# Antibody variants against a Bacteroidota nucleotidyltransferase

A phenylalanine projects from a helix of the target, a Bacteroidota nucleotidyltransferase, and sits between the heavy and light chains of an antibody Fv. All structures and binding changes described here are computed predictions, unconfirmed by measurement.

Target sequence: MVVERQKIRARLAAIKPILAQRYPIDSLAFFGSVARNEATNTSDIDILVEFNKPIGFQFFSLAKDLEDYLQMPVDLVSRNGIKPAYFVAIEPDLIYV

Starting design: VH: QVQLQESGPGLVKPSETLSLTCTVSGFSYDNEFWHWVRQAPGKGLEWLGVIMFFDYAKYNTPFTSRLTISVDTSKNQFSLKLSSVTAADTAVYYCARNKRSAIEHWGQGTLVTVSS VL: EIVLTQSPDFQSVTPKEKVTITCRASQSVSSYLHWYQQKPDQSPKLLIKHVSTLMSGIPSRFSGSGSGTDFTLTINSLEAEDAATYYCQQNTGNLATFGQGTKLEIK

Here is the predicted structure of the unmutated complex.
Amino acid sequence: MVVERQKIRARLAAIKPILAQRYPIDSLAFFGSVARNEATNTSDIDILVEFNKPIGFQFFSLAKDLEDYLQMPVDLVSRNGIKPAYFVAIEPDLIYV
Amino acid sequence: QVQLQESGPGLVKPSETLSLTCTVSGFSYDNEFWHWVRQAPGKGLEWLGVIMFFDYAKYNTPFTSRLTISVDTSKNQFSLKLSSVTAADTAVYYCARNKRSAIEHWGQGTLVTVSS
Amino acid sequence: EIVLTQSPDFQSVTPKEKVTITCRASQSVSSYLHWYQQKPDQSPKLLIKHVSTLMSGIPSRFSGSGSGTDFTLTINSLEAEDAATYYCQQNTGNLATFGQGTKLEIK
């Protein structure tokens, strides 16, 4: 089975406002193989989040909630804690919801 | 993959500051979530603290007045400073990094002895 | 502060027996409960994350279960190489904690 980019985009857009009630989310995007339409059924989904205030271990709670919702492994990345060179590398793939 | 190595003095005098550095090497695209954990001889694991997003640190309650964790992003290093040490601080100190919600990558550990 | 209390502290076991180790939390930790194995003079090794998710390369004789405050690590058909100390760990709030450990020895 192949993970479709537009299905993931729609699902993330649907959950974003619900998650924003519980977590200080400013923006939410995905990138990597899913965003390039190259994902397989064994792929993780790479998700970029930006927060508008500090978040501690709730970062892991958010990652778990996303995995439970999407039913696939999630690599959650914070914009606030990303190295600049890594952001430049992923920026062309970003799809914001 | 990610490798972690602790370094620092193995012997520290009482009342002085214990100072350790963890060097992170290998390939990583993930955020930096960096822990210190220690283990006194014959005892269990004790979580000391974590630094998240390079500047947001949380410390275990008994250590809030004595412990500082900091990051040097230019060297891919993070450090532990524990002030006013006593013999009770003798332990193996591990640095560690978690990927998702669990600590998956551990250093080999370094023994620090507090003795006059 | 969330205290994790493991039981038993120590168990001497015969190979091929089933071993059950429990971890009880002083407050709910939901599913943010993880299990580690530590052999003598080695660093801890993550066995199971989120209660029941077995890490890659860990033998299927290991399993985890539980929720909320009560959790169990099970080793079906113990092997000699499983002699180690086992720790539960939680990270639900602002602080992480470990249980005191359970040491398994081979008879």

Numbering is sequential along each chain. That phenylalanine, target Phe57, is initially surrounded by heavy His35, Trp47 and Val50 and light Asn91 and Ala96.

1. Q: Is there any binding penalty from leucine in place of heavy Phe33? A: Yes, a large predicted penalty. This CDR-H1 ring rests against target Phe59 and Phe60. With leucine, the antibody cannot be placed reliably on the target, suggesting that a smaller, branched side chain is a poor partner for these rings.

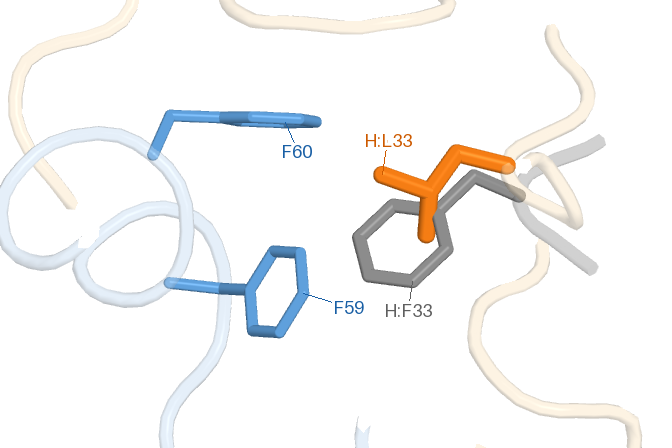
Leucine (orange) in place of heavy Phe33 (gray), with target Phe59 and Phe60 (blue). Each close-up shows one of several predicted models, with close polar atoms joined by dashes; the text follows the consensus of the predictions, so the two can differ.

2. Q: Is the mutant with glutamate in place of heavy Tyr29, tyrosine in place of heavy Phe53, isoleucine in place of heavy Phe54 and serine in place of heavy Lys99 a tighter or looser binder? A: Much looser, by prediction. Originally, heavy Tyr29 meets target Tyr86, heavy Phe53 covers target Ile55, Phe59, Ser78 and Gly81, and heavy Phe54 also meets that glycine. Heavy Lys99 has no lasting partner. The mutant's placement is uncertain, and no single edit can be blamed.

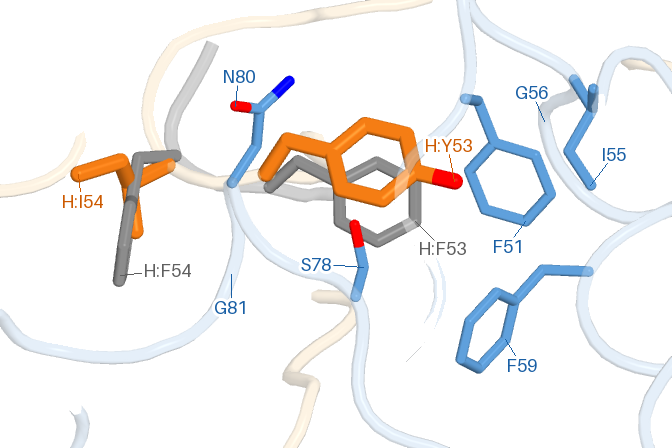
Tyrosine and isoleucine in place of heavy Phe53 and Phe54, with target Ile55, Phe59 and Gly81.

3. Q: Would glutamine in place of light Ser31 help or hurt the interaction? A: Neither, really, as modelled, so serine stays. Both residues only graze target Lys64 from CDR-L1, and the longer side chain apparently finds nothing more to hold.

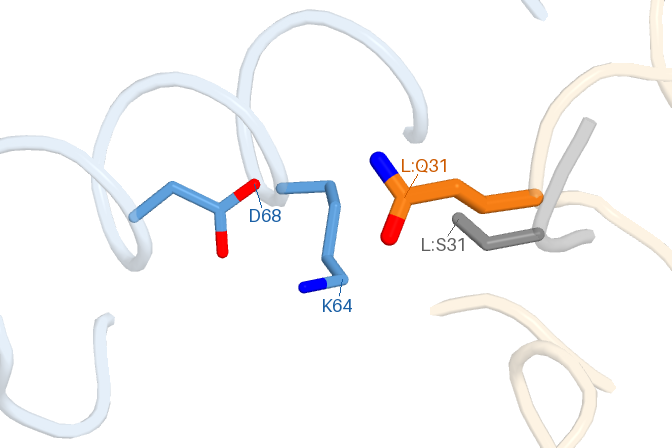
Glutamine in place of light Ser31, with target Lys64 and Asp68.

4. Q: Does tyrosine in place of heavy Met52 improve binding? A: Yes, the predicted improvement is large, and the edit is carried forward. This CDR-H2 tyrosine keeps methionine's contact with target Gly56 and adds a hydrogen bond to its backbone, which glycine leaves accessible. Heavy Phe33 now also meets that glycine, and heavy Phe53 reaches target Phe51 and Asn80. These gains apparently outweigh losing the contact of heavy Tyr56 with target Pro54 and the salt bridge from heavy Arg100 to target Asp44.

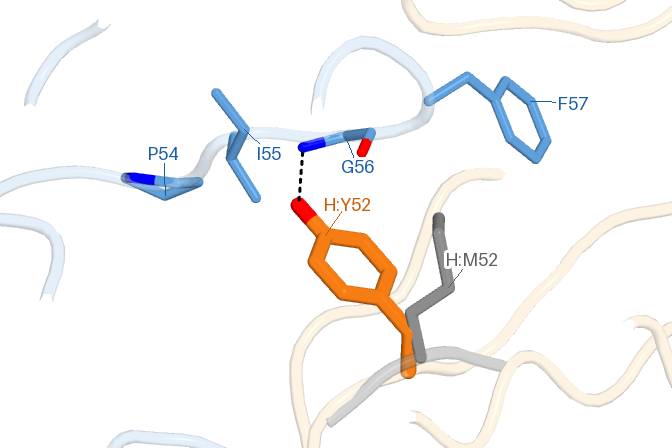
Tyrosine in place of heavy Met52, with target Ile55, Gly56 and Phe57.

5. Q: Does the mutant with phenylalanine in place of heavy Tyr52 gain or lose affinity? A: It loses predicted affinity. The ring still lies against target Gly56 and also reaches target Phe57, but the backbone hydrogen bond disappears, and heavy Phe53 loses target Phe51 and Asn80. New contacts elsewhere do not compensate, which points to the value of tyrosine's hydroxyl.

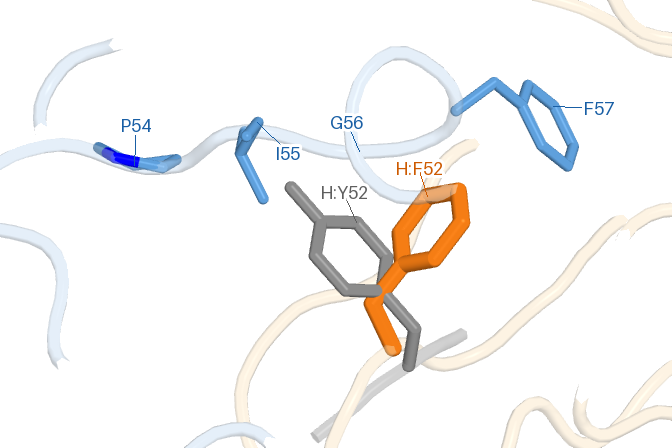
Phenylalanine in place of heavy Tyr52, with target Gly56 and Phe57.

6. Q: Would you expect glycine in place of light Ala96 to destabilise the complex? A: Yes, the complex is predicted to be less stable. Alanine's methyl group in CDR-L3 presses against target Phe57, which glycine scarcely reaches. The backbone hydrogen bond between light Gly93 and target Phe57 also goes, perhaps because the loop becomes more flexible.

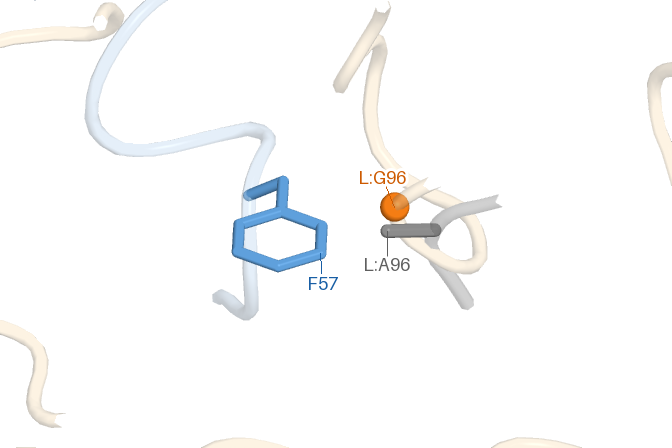
Glycine in place of light Ala96, with target Phe57.

7. Q: Is there any binding penalty from combining threonine in place of heavy Asp30, tryptophan in place of heavy Phe53, asparagine in place of heavy Phe54 and aspartate in place of light His50? A: Yes, a penalty is predicted. Tryptophan keeps the same partners, and threonine sits more firmly against target Val77. However, asparagine gives up target Gly81, Ile82 and Lys83, and aspartate loses a faint contact with target Lys64. Losing the heavy Phe54 ring is a plausible cause, though this mutant does not isolate it.

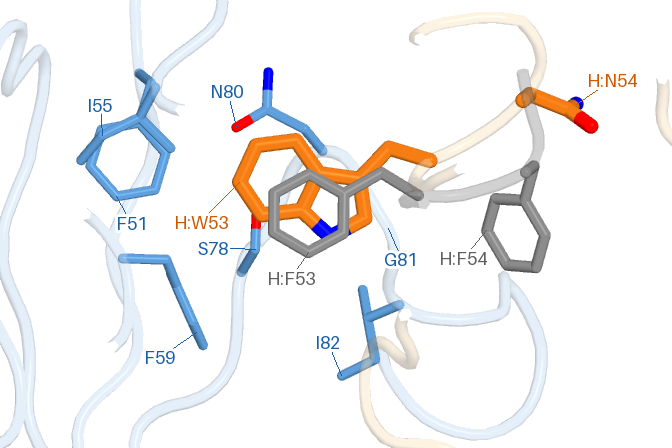
Tryptophan and asparagine in place of heavy Phe53 and Phe54, with target Phe59, Gly81 and Ile82.

8. Q: Relative to the best design so far, does leucine in place of heavy Asn98 give a tighter or looser binder? A: Looser, as computed. Asparagine in CDR-H3 contacts target Phe60, while leucine contacts both target Phe57 and Phe60. The added hydrophobic contact looks favourable, so the contacts do not explain the loss.

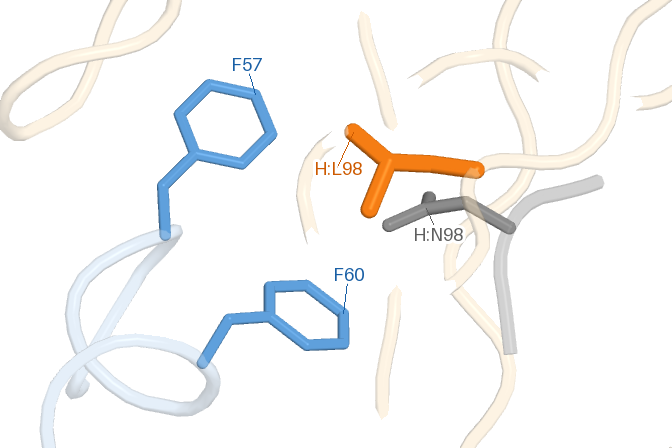
Leucine in place of heavy Asn98, with target Phe57 and Phe60.

9. Q: Would threonine in place of heavy Phe54 help or hurt the interaction? A: It is predicted to hurt. The CDR-H2 ring spans the target loop at Gly81, Ile82 and Lys83, whereas threonine only brushes the glycine. Neighbouring heavy Phe53 also loses target Ile55. Like asparagine earlier, this short polar side chain seems unable to cover the loop.

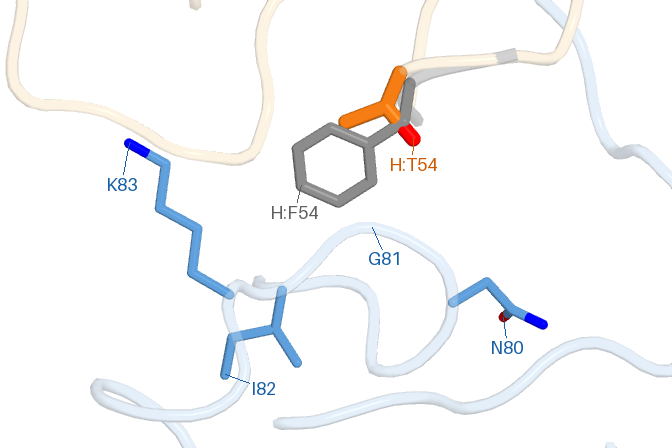
Threonine in place of heavy Phe54, with target Gly81, Ile82 and Lys83.

10. Q: Does isoleucine in place of heavy Ser101 improve binding? A: Yes, predicted binding improves, making this the best design so far. Both residues contact target Phe60 from CDR-H3. The partner is unchanged, but isoleucine probably offers its ring more nonpolar surface.

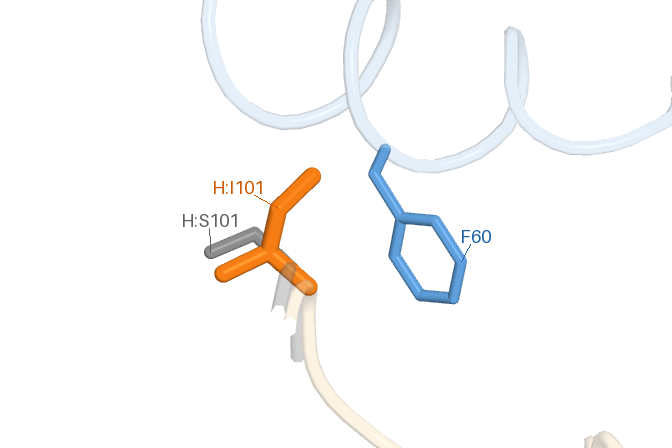
Isoleucine in place of heavy Ser101, with target Phe60.

11. Q: Is affinity gained or lost with tyrosine in place of heavy Phe33, serine in place of heavy Phe53, methionine in place of heavy Ile101 and tyrosine in place of light His50? A: Predicted affinity falls sharply. Heavy Tyr33 keeps its aromatic neighbours and hydrogen bonds to the target Gly56 backbone, and methionine still meets target Phe60. Serine, however, retains only target Asn80 from a broad patch. Light Tyr50 loses target Lys64, and heavy Asp30 approaches the like-charged target Asp75. The vacated patch may matter most, but the effects cannot be separated.

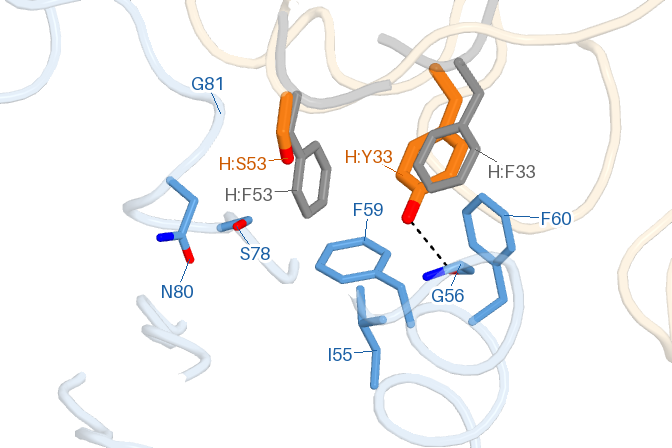
Tyrosine and serine in place of heavy Phe33 and Phe53, with target Gly56, Phe59, Phe60 and Asn80.

12. Q: Would you expect arginine in place of heavy Lys99 to destabilise the complex? A: No, modelled stability stays about the same, and lysine is retained. Lysine in CDR-H3 skims target Phe60, while arginine forms a salt bridge with target Asp75. The cost of drawing these charges out of water may cancel their attraction.

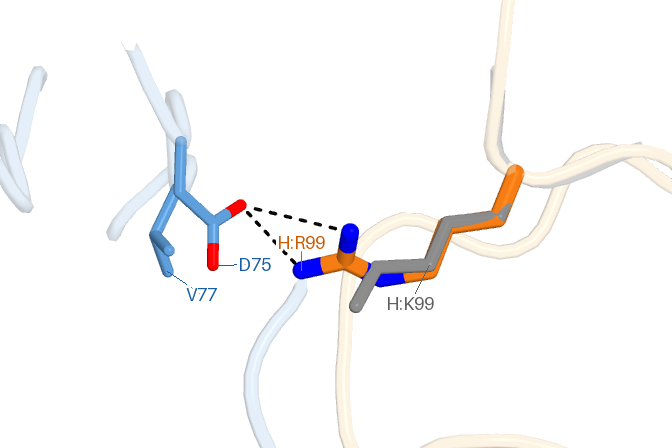
Arginine in place of heavy Lys99, with target Asp75 and Val77.

13. Q: Is there any binding penalty from histidine in place of heavy Phe33? A: Yes, a severe one is predicted. Phenylalanine nestles among target Gly56, Phe57, Phe59 and Phe60, and histidine yields no dependable bound structure. Together with the leucine result, this suggests that the position needs both an aromatic shape and a largely nonpolar surface.

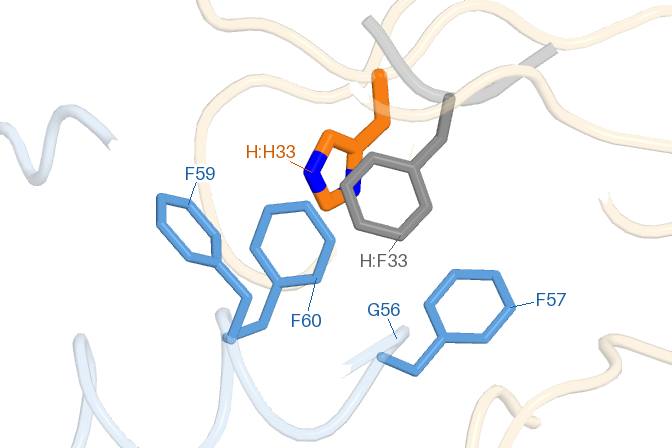
Histidine in place of heavy Phe33, with target Gly56, Phe57, Phe59 and Phe60.

14. Q: Is the mutant with proline in place of heavy Tyr52, tyrosine in place of heavy Phe54, methionine in place of heavy Arg100 and asparagine in place of light Ser31 a tighter or looser binder? A: Far looser, by prediction. Beforehand, heavy Tyr52 holds target Gly56, heavy Phe54 covers target Gly81 to Lys83, and the other edited residues make only marginal contact. The new arrangement is too uncertain to read. Proline cannot supply tyrosine's hydrogen bond and may distort CDR-H2, but its share of the loss is unknown.

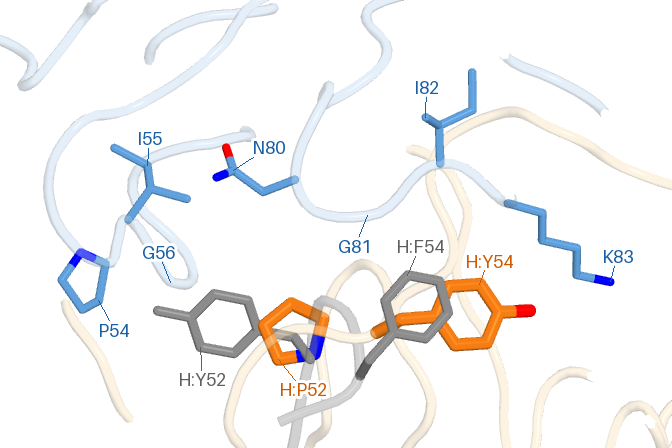
Proline and tyrosine in place of heavy Tyr52 and Phe54, with target Gly56, Gly81, Ile82 and Lys83.

15. Q: Would lysine in place of light Ala96 help or hurt the interaction? A: It is expected to hurt greatly. Lysine still contacts target Phe57, but light Asn91 no longer does. Heavy Phe33 loses target Gly56, and heavy Phe53 loses target Ile55. A long, charged side chain probably crowds a pocket that alanine fits and glycine underfills.

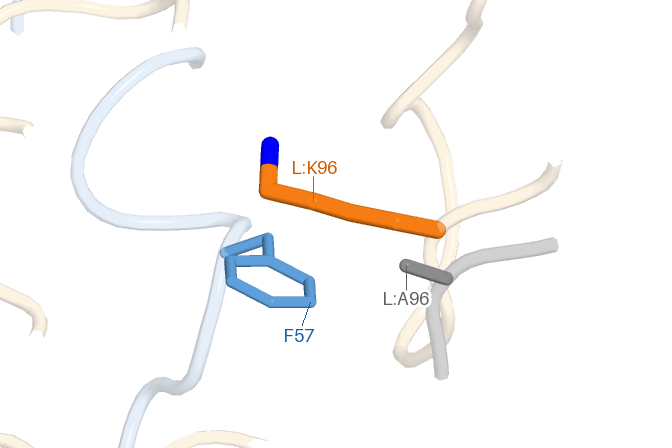
Lysine in place of light Ala96, with target Phe57.

16. Q: Does binding improve with leucine in place of heavy Lys58, arginine in place of heavy Lys99, threonine in place of heavy Ile101 and phenylalanine in place of light Tyr32? A: Yes, an improvement is predicted, and all these edits are kept. Leucine in CDR-H2 reaches target Phe57, where lysine has no stable contact. Light Phe32 gives up a hydrogen bond to target Ser61 but lies against target Phe60, Ser61 and Lys64. Threonine maintains contact with target Phe60, which arginine only grazes. Added nonpolar packing may explain the gain, though no edit earns individual credit.

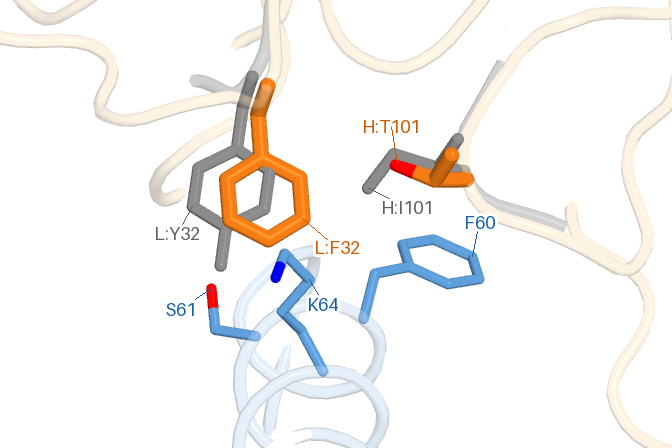
Phenylalanine in place of light Tyr32 and threonine in place of heavy Ile101, with target Phe60, Ser61 and Lys64.

Mutant 16 is the best overall, with predicted binding far better than the start. It carries heavy Tyr52, Leu58, Arg99 and Thr101 and light Phe32.

Final design: VH: QVQLQESGPGLVKPSETLSLTCTVSGFSYDNEFWHWVRQAPGKGLEWLGVIYFFDYALYNTPFTSRLTISVDTSKNQFSLKLSSVTAADTAVYYCARNRRTAIEHWGQGTLVTVSS VL: EIVLTQSPDFQSVTPKEKVTITCRASQSVSSFLHWYQQKPDQSPKLLIKHVSTLMSGIPSRFSGSGSGTDFTLTINSLEAEDAATYYCQQNTGNLATFGQGTKLEIK

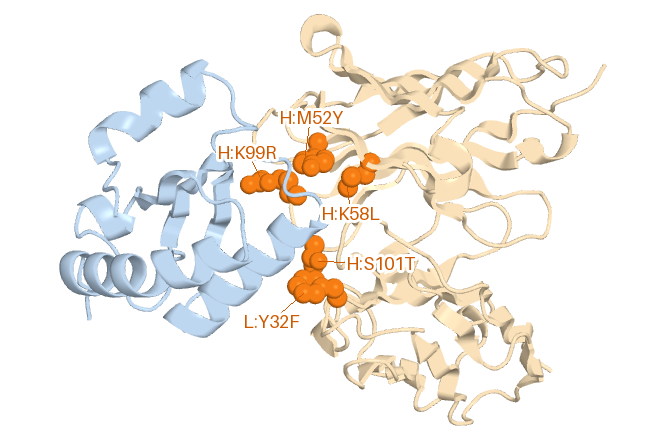
The final complex, with the target pale blue, the binder pale orange and side chains that differ from the start as orange spheres.

For this target, the predictions favour close, mostly nonpolar packing around its Phe57, Phe59 and Phe60, supported by hydrogen bonds to its backbone. They favour phenylalanine at heavy 33 against those rings, tyrosine at heavy 52 to bond with target Gly56, and a small alanine at light 96 beside target Phe57. Large rings at heavy 53 and 54 cover the surface around target Gly81, although heavy 53 is never edited alone. Against target Phe60, asparagine is preferred to leucine at heavy 98, while at heavy 101 isoleucine beats serine and threonine is compatible with the best combination.

The predictions disfavour leucine or histidine at heavy 33, removal of the hydroxyl at heavy 52, short polar residues at heavy 54, and either glycine or lysine at light 96. An extra contact or salt bridge does not by itself ensure better predicted binding.